The target is an Fe-S metabolism associated domain-containing protein from the Bacteroidota/Chlorobiota group.

Target sequence: MTSPADTLDSRQRAIAEEFAFLTDWMLRYEHLIEHAKTMPPLAPEARTDDRLVRGCQSKVWLHTWQEDASGETRFRVEADSEAQIVRGLASLLVRALDGLPPDVVSDADLWFLKETGLAEHLSPNRANGLDAMVRQIREAAA

Starting minibinder sequence: RRDIVLHPESDELIEQMAELLDVLFEVANEPDVLVRAVIGGRRVEVEHAPEGRITLRVDGRVVREVPAERLPTSDQRIAGVFEVLRLLKAVLQ

The predicted pose of the binder on its target:
Amino acid sequence: MTSPADTLDSRQRAIAEEFAFLTDWMLRYEHLIEHAKTMPPLAPEARTDDRLVRGCQSKVWLHTWQEDASGETRFRVEADSEAQIVRGLASLLVRALDGLPPDVVSDADLWFLKETGLAEHLSPNRANGLDAMVRQIREAAA
Amino acid sequence: RRDIVLHPESDELIEQMAELLDVLFEVANEPDVLVRAVIGGRRVEVEHAPEGRITLRVDGRVVREVPAERLPTSDQRIAGVFEVLRLLKAVLQ
């Protein structure tokens, strides 16, 4: 059970608030690149082919698992990519979803993607990569 | 020298700029790269010289050079890419 203070909605609100004052799309992209730096890289041995996101032109690895602690099941996700924009998007998905119950993740409404304004300015390639990452995360949580 | 020609998929200027940004960040730390695209109807070239200088050209004219001395680290090279993209946005508007 997620505490009332740490929910998918509260996480998405925090993300959206960081972008709210960034009225220019280039400032939003700068913030996204800086956000990616908060996500630790995957060790090289963890960057396996079975963790590659299918349908994404840039290489992005998603490492997912579920863990039980004290009778609660939590979805875990780590990511990495050498493409900076994709890595930034992955870092936001990790921040929004890591540690939540699997059924919350599999059913997630990721409204922050529209609220941040990032979706308006993604190239088709990056938009497809984002969709692929979201789909693969939901599959892993199901 | 690596020559990259970007053919933007979007007709919208801001989305074309985002496509260019994606390419420029992929090569930000590569020496000796030339990226060419038509953005907002203008011929845009961004060159990463072997010594590290970044040059923005629009319709054949140099609009901005960022000297290698300002770009010794990966973070500063990324900042240099943002500097030239901001100026490109201003020129195209």

Every structure here is predicted, and each binding outcome is computed from those models rather than measured.

## Step 1: Met17Gln

Does Met17Gln in the binder compromise recognition of the target?

Result: Yes, predicted recognition is compromised. Met17, on the binder's first helix, rests against the target's Trp25, and with glutamine there the complex cannot be modelled reliably. A polar amide is probably a poor substitute for methionine against an aromatic ring. The starting design remains the incumbent, the best design so far and the basis for the next mutation.

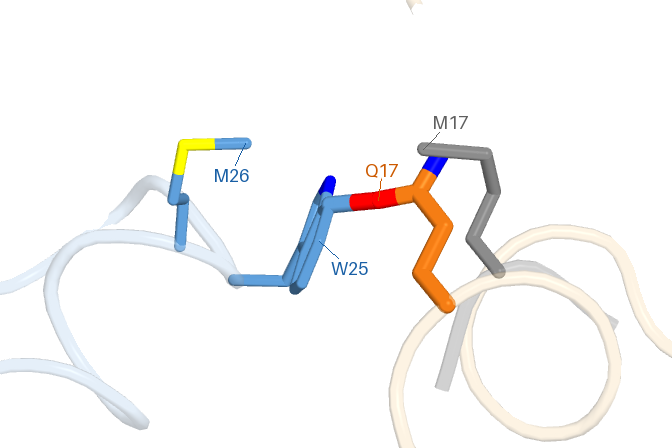
Met17Gln beside target Trp25 and Met26, with the old side chain gray, the new one orange and the target's residues blue. These views use one predicted model apiece and draw its polar contacts as dashes; the text goes by what most predictions agree on, which may be fewer bonds.

## Step 2: Asp22Val

What happens to binding when the binder carries Asp22Val?

Result: Predicted binding deteriorates. Asp22, on the first helix, forms a salt bridge with target Arg126 and a hydrogen bond to target Ser123. Valine's side chain can make neither, which may be why the variant has no dependable placement on the target. Aspartate stays.

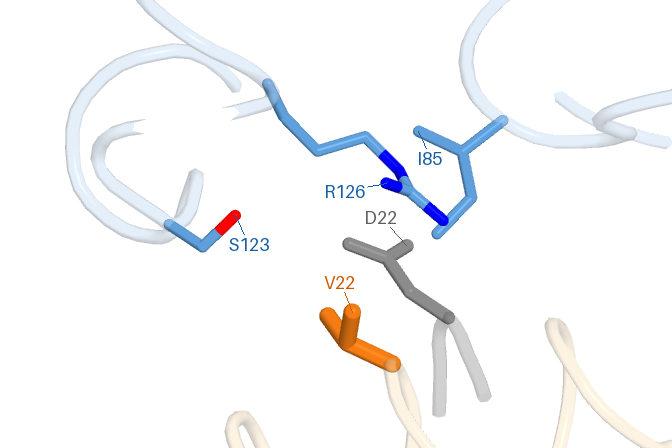
Asp22Val with target Ile85, Ser123 and Arg126.

## Step 3: Ile14His

Up, down, or flat: where does binding go after Ile14His?

Result: Flat, in the prediction. Ile14 of the first helix lies against target Trp25 and His121, while histidine keeps only the His121 contact. Reaching Trp25 from this position appears dispensable, but with nothing gained, the incumbent stands.

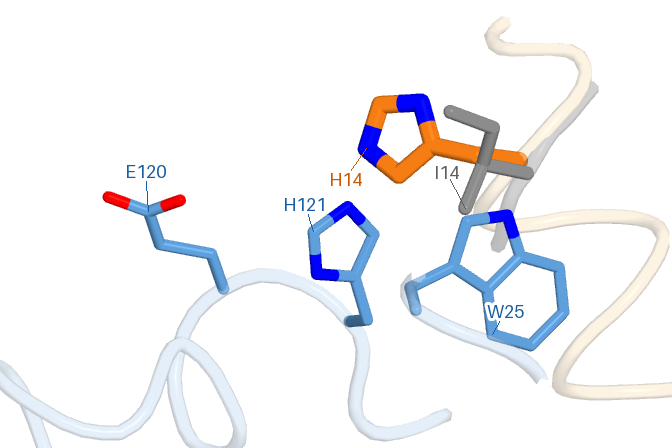
Ile14His near target Trp25, Glu120 and His121.

## Step 4: Arg86Lys

Is binding better after Arg86Lys, or not?

Result: Not better; predicted binding is about the same. On the binder's second helix, either residue leans on target Met26 and forms a salt bridge with target Glu30. Both offer a hydrocarbon stem ending in a positive charge, which plausibly makes them interchangeable here. Arginine is retained.

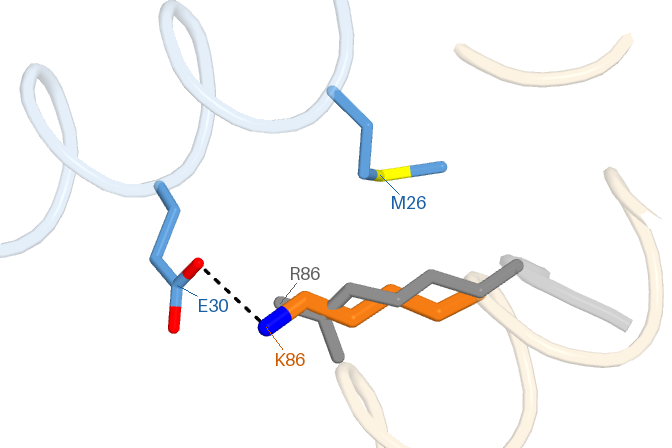
Arg86Lys with target Met26 and Glu30.

## Step 5: Asp22Pro

Does Asp22Pro compromise recognition of the target?

Result: Yes, predicted recognition suffers severely, and the mutation is dropped. No credible bound arrangement emerges. Like valine, proline removes the charge that pairs with target Arg126. It also lacks the backbone NH needed for helical hydrogen bonding, so distortion of the first helix could explain the larger loss.

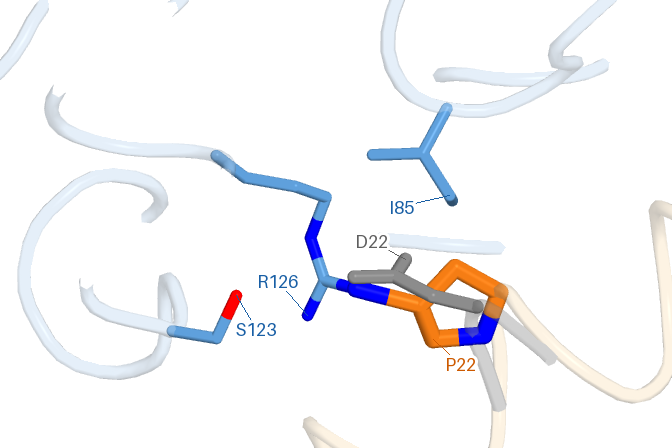
Asp22Pro beside target Ile85, Ser123 and Arg126.

## Step 6: Glu9Leu

What happens to binding when the binder carries Glu9Leu?

Result: Binding is expected to stay level. Glu9 sits in a binder loop and touches target Pro124, as does the leucine that replaces it. The contact seems not to depend on charge. The incumbent is unchanged.

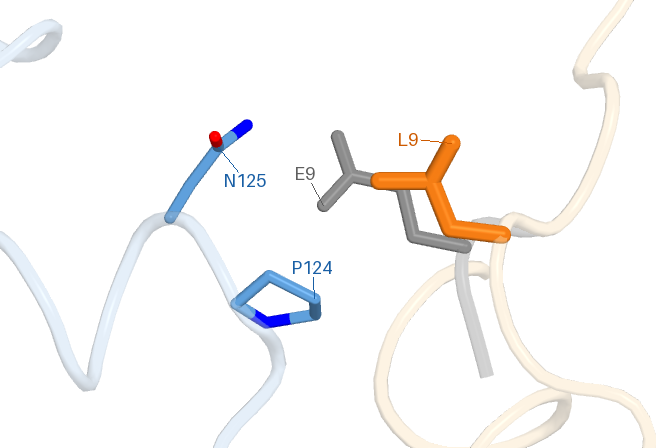
Glu9Leu near target Pro124 and Asn125.

## Step 7: Glu19Asp

Is binding up, down, or flat after Glu19Asp?

Result: Flat, as modelled. Glu19 on the first helix touches target Pro124, whereas the shorter aspartate forms a salt bridge with target Arg126. The backbone of binder Ala18 gains a hydrogen bond to that arginine and binder Phe25 meets target Gln84, but binder Asp22 loses its hydrogen bond to target Ser123. These shifts may offset one another. Glutamate stays.

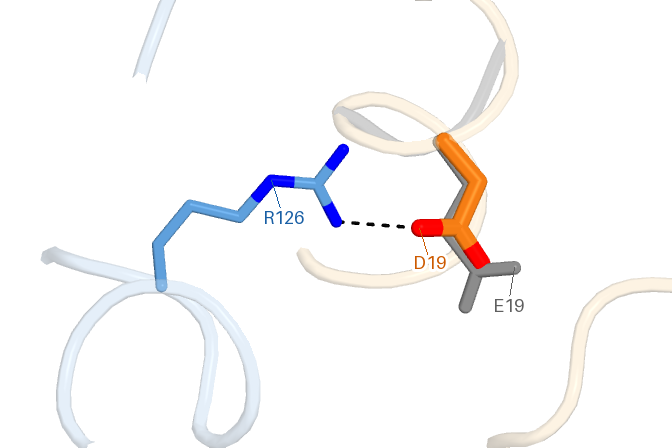
Glu19Asp with target Arg126, the old binder laid onto the new pose.

## Step 8: Phe82Tyr

Is binding better with Phe82Tyr, or not?

Result: It is predicted to be worse, so phenylalanine stays. Phe82 on the second helix nestles among target Met26, Tyr29, Glu30 and Ile33. Tyrosine adds only a hydroxyl, yet the binder's placement becomes uncertain. The site may lack room for that group, or a hydrogen-bond partner to compensate for burying it.

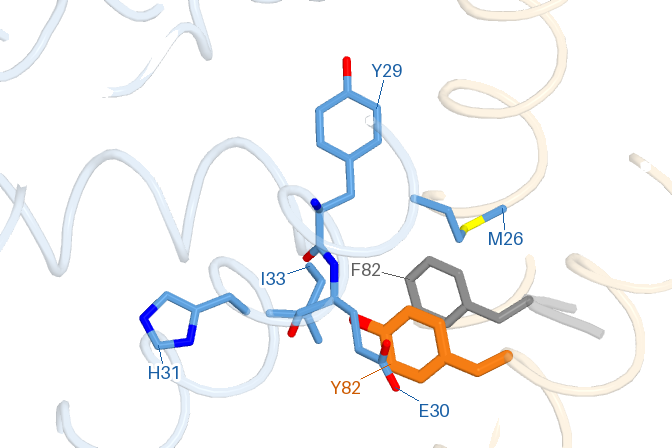
Phe82Tyr among target Met26, Tyr29, Glu30, His31 and Ile33.

## Step 9: Asp22Ile

Does Asp22Ile compromise recognition of the target?

Result: Yes, computed recognition is poorer, and no reliable complex is found. Isoleucine offers more nonpolar surface than valine, but this apparently cannot replace aspartate's attraction to target Arg126. The incumbent holds.

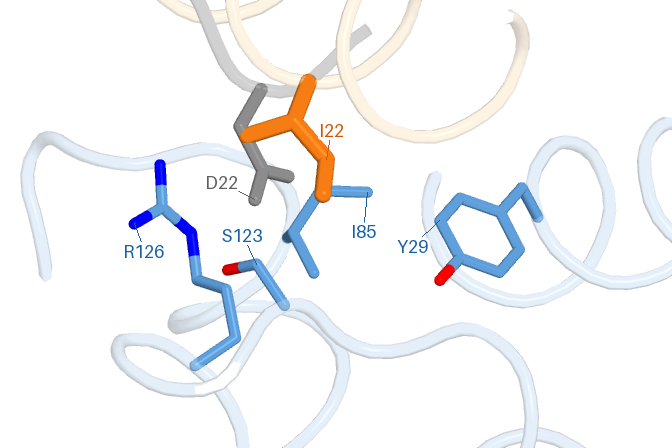
Asp22Ile with target Tyr29, Ile85, Ser123 and Arg126.

## Step 10: Glu9Ala

What becomes of binding when the binder carries Glu9Ala?

Result: Predicted binding stays level. Alanine gives up the contact with target Pro124 and makes no lasting replacement. Together with Glu9Leu, this suggests that the side chain at this loop position contributes little. The mutation is not kept.

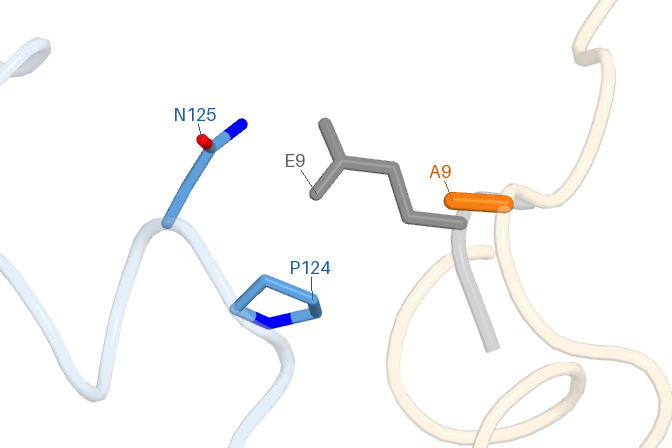
Glu9Ala near target Pro124 and Asn125.

## Step 11: Glu15Ile

Up, down, or flat: where does binding go after Glu15Ile?

Result: Up, according to the prediction. Glu15 on the first helix only grazes target Glu120, while isoleucine settles against target His121. The gain may come from laying a nonpolar side chain on the histidine ring, from removing an acid near another acid, or from both. The Glu15Ile variant becomes the incumbent.

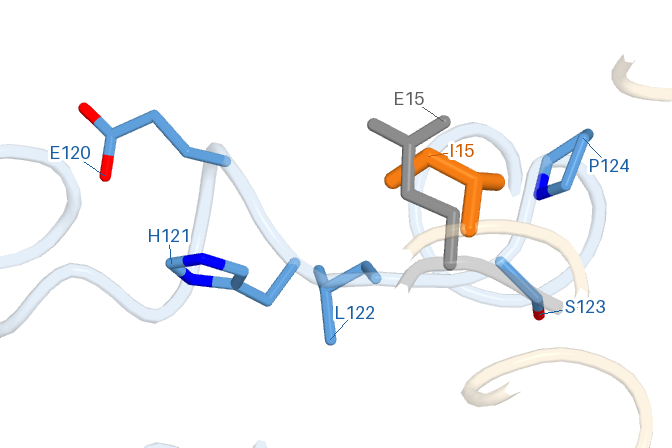
Glu15Ile alongside the target stretch from Glu120 to Pro124, including His121.

## Step 12: Asp22Ser

Is binding better after Asp22Ser, or not?

Result: No, modelled binding is worse than the new incumbent's. Serine merely brushes target Arg126, without the salt bridge or the hydrogen bond to target Ser123, and binder Glu19 loses touch with target Pro124. Since a small polar residue falls short as the nonpolar ones do, the negative charge is probably what matters. Aspartate stays.

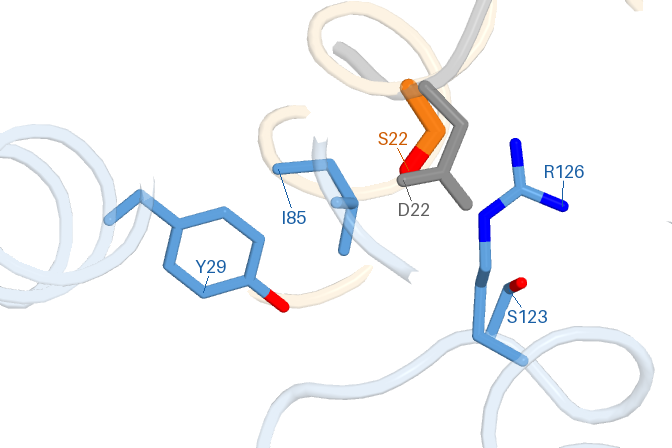
Asp22Ser with target Tyr29, Ile85, Ser123 and Arg126.

## Step 13: Phe25Leu

Does Phe25Leu compromise recognition of the target?

Result: No, predicted recognition improves greatly. Phe25 on the first helix contacts target Ile33 and Ile85; leucine keeps both and adds target Gln84. The gain comes even though binder Leu21 parts from target Ile85 and binder Asp75 ends up near the like-charged target Glu34. A smaller, branched side chain may fit the site better than a flat ring, although the contacts alone hardly explain so large an effect. Phe25Leu joins Glu15Ile in the incumbent.

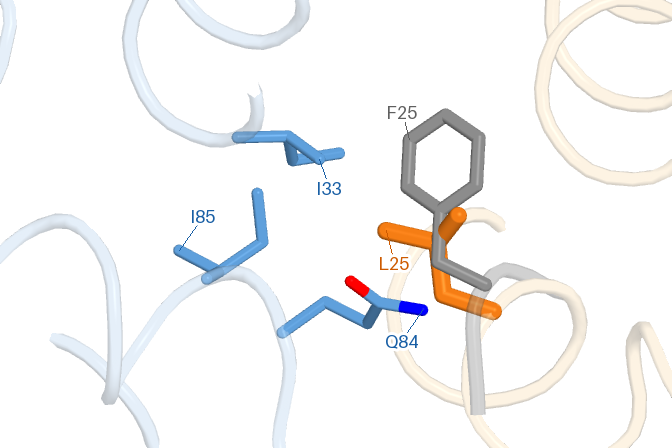
Phe25Leu beside target Ile33, Gln84 and Ile85.

## Step 14: Glu26Asn

What happens to binding when the binder carries Glu26Asn?

Result: Computed binding holds level. Glu26 on the first helix pairs with target Arg126 in the starting design but has no stable partner in the incumbent. Asparagine touches target Ala83 and hydrogen-bonds to the backbone of target Gln84. Binder Asp22 also reaches target Ile85, and binder Asp75 is no longer close to target Glu34.

Against this, binder Glu19 loses target Pro124, and binder Asp22 loses its hydrogen bond to target Ser123. The exchange appears roughly even, and the incumbent stands.

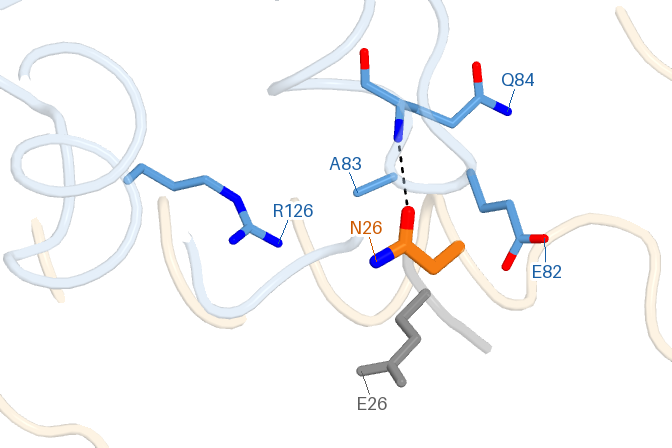
Glu26Asn with target Glu82, Ala83, Gln84 and Arg126.

## Step 15: Ile78Thr

Is binding up, down, or flat after Ile78Thr?

Result: Flat, by prediction. Ile78 on the second helix only skims target Ile33 and Gln84. Threonine hydrogen-bonds to that glutamine, and the close approach of binder Asp75 to target Glu34 disappears. The new bond may do little more than replace bonds to water. Isoleucine is retained.

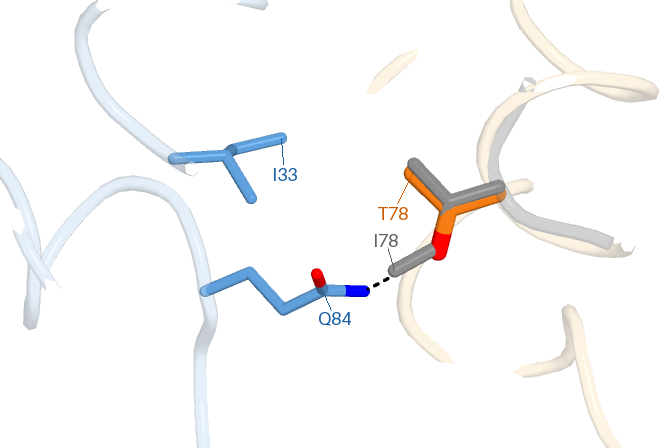
Ile78Thr near target Ile33 and Gln84.

## Step 16: Glu9Ile + Leu85Lys + Arg86Val

Is binding better after Glu9Ile + Leu85Lys + Arg86Val, or not?

Result: No, it is predicted to be far worse, with no trustworthy model of the complex. In the incumbent, Leu85 and Arg86 of the second helix both lie against target Met26, and the arginine pairs with target Glu30. Lysine puts a charge at a nonpolar contact, while valine removes the salt bridge. These are likelier causes than the mutation of binder Glu9, which scarcely reaches target Pro124 and tolerates other substitutions, but this step cannot separate them. None is kept.

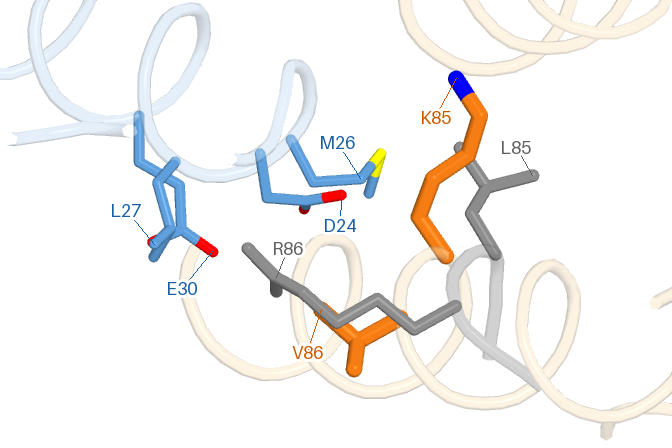
Leu85Lys + Arg86Val with target Asp24, Met26, Leu27 and Glu30.

## Step 17: Ala18Val + Glu26Asn + Leu85Met

Does Ala18Val + Glu26Asn + Leu85Met compromise recognition of the target?

Result: No, modelled recognition improves. On the first helix, Ala18 touches target Ser123, whereas the larger valine meets the rings of target Trp25 and Tyr29. Binder Asn26 again engages target Ala83 and the Gln84 backbone, and binder Met85 preserves leucine's contact with target Met26.

Elsewhere, binder Glu9 gains a hydrogen bond to the backbone of target Asn125, binder Ile15 reaches target Ser123, and binder Glu19 leaves target Pro124. Binder Asp22 gains target Ile85 and gives up its hydrogen bond to target Ser123 and its close packing with target Arg126, though the salt bridge survives.

Valine filling space beside the aromatic rings is a plausible explanation, especially as Glu26Asn alone makes little difference. However, neither Ala18Val nor Leu85Met is tested singly, so the credit belongs to the combination. All three enter the incumbent.

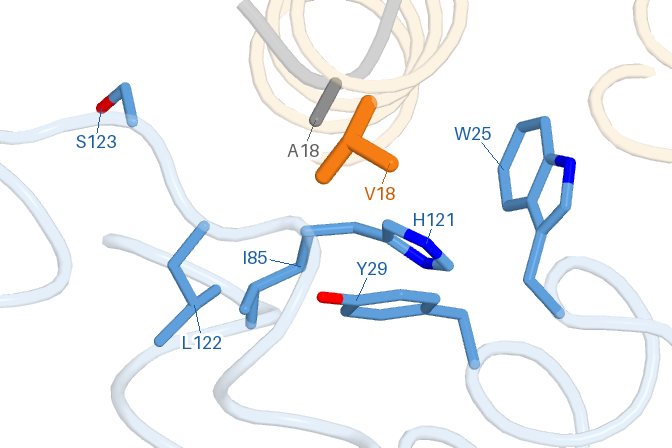
Ala18Val among target Trp25, Tyr29, Ile85, His121, Leu122 and Ser123.

## Step 18: Glu19Lys

What happens to binding when the binder carries Glu19Lys?

Result: Binding is expected to stay level. Binder Glu19 now rests on target Ser123. Lysine holds no consistent contact, while binder Asp22 regains its packing with target Arg126. Tolerance of a reversed charge suggests that position 19 is peripheral. The incumbent is unchanged.

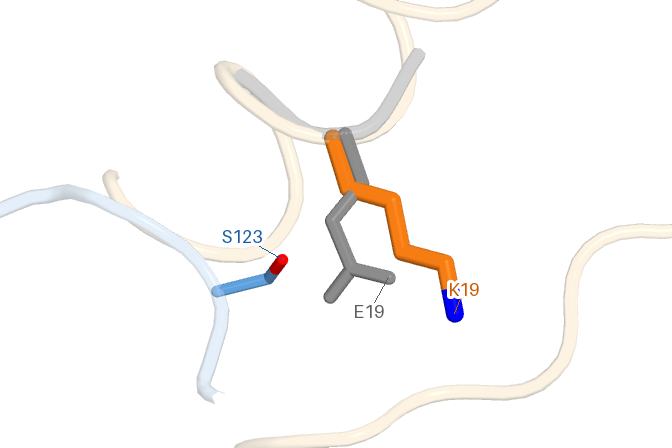
Glu19Lys near target Ser123.

## Step 19: Glu19Ser

Up, down, or flat: where does binding go after Glu19Ser?

Result: Flat, in the prediction. The short serine makes only glancing contact with target Ser123. As with aspartate and lysine, neither length nor charge seems to count for much here, and glutamate stays.

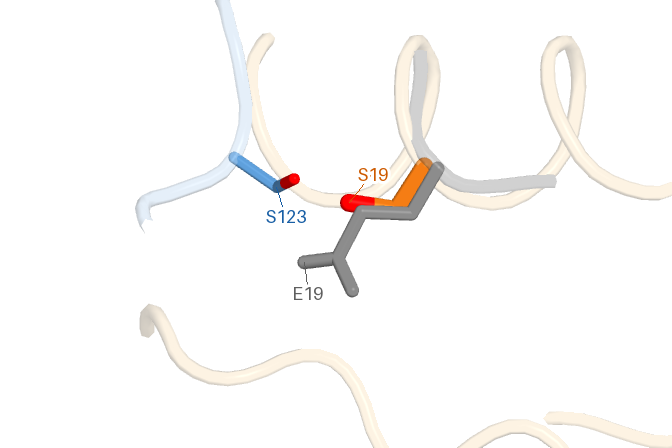
Glu19Ser near target Ser123.

## What the predictions favor

The best design overall is the incumbent from step 17, carrying Glu15Ile + Ala18Val + Phe25Leu + Glu26Asn + Leu85Met. Its predicted binding is far better than the starting design's, and its interface is modelled with confidence.

Final sequence: RRDIVLHPESDELIIQMVELLDVLLNVANEPDVLVRAVIGGRRVEVEHAPEGRITLRVDGRVVREVPAERLPTSDQRIAGVFEVMRLLKAVLQ

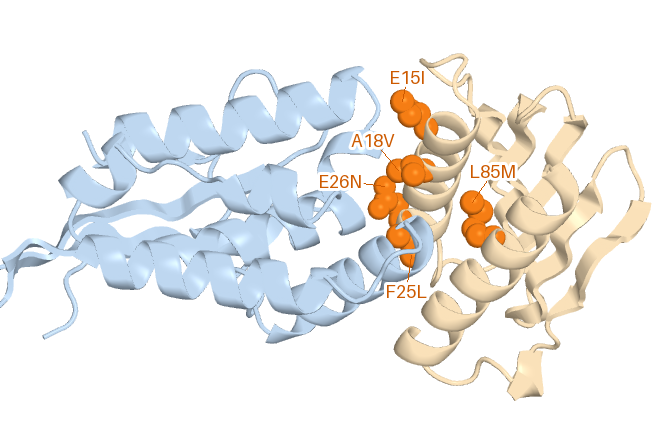
The whole final complex, with the target pale blue, the binder pale orange and the side chains that differ from the start as orange spheres.

The predictions favor a largely aliphatic face on the binder's first helix. Ile14, Ile15, Met17, Val18 and Leu21 together cover the target's Trp25, Tyr29 and His121. At binder position 25, leucine is much preferred to phenylalanine beside target Ile33, Gln84 and Ile85. On the second helix, Phe82 occupies the patch formed by target Met26, Tyr29, Glu30 and Ile33, with leucine or methionine at binder position 85 also covering that Met26.

Complementary charges border this surface. The best supported is binder Asp22 opposite target Arg126, where every replacement tried lowers predicted binding. Arginine or lysine at binder position 86 suits target Glu30. Binder Asp75 and Lys89 pair with target Lys37 and Asp24, respectively, although neither is tested by mutation. Binder positions 9, 14, 19, 26 and 78 tolerate the single substitutions tried, and an extra hydrogen bond or salt bridge does not by itself assure a predicted gain.

The binder changes to avoid, on these predictions, are loss of the acid at position 22, above all to proline, a polar amide at 17, an added hydroxyl at 82 and, on evidence from a combined step only, lysine at 85 together with valine at 86.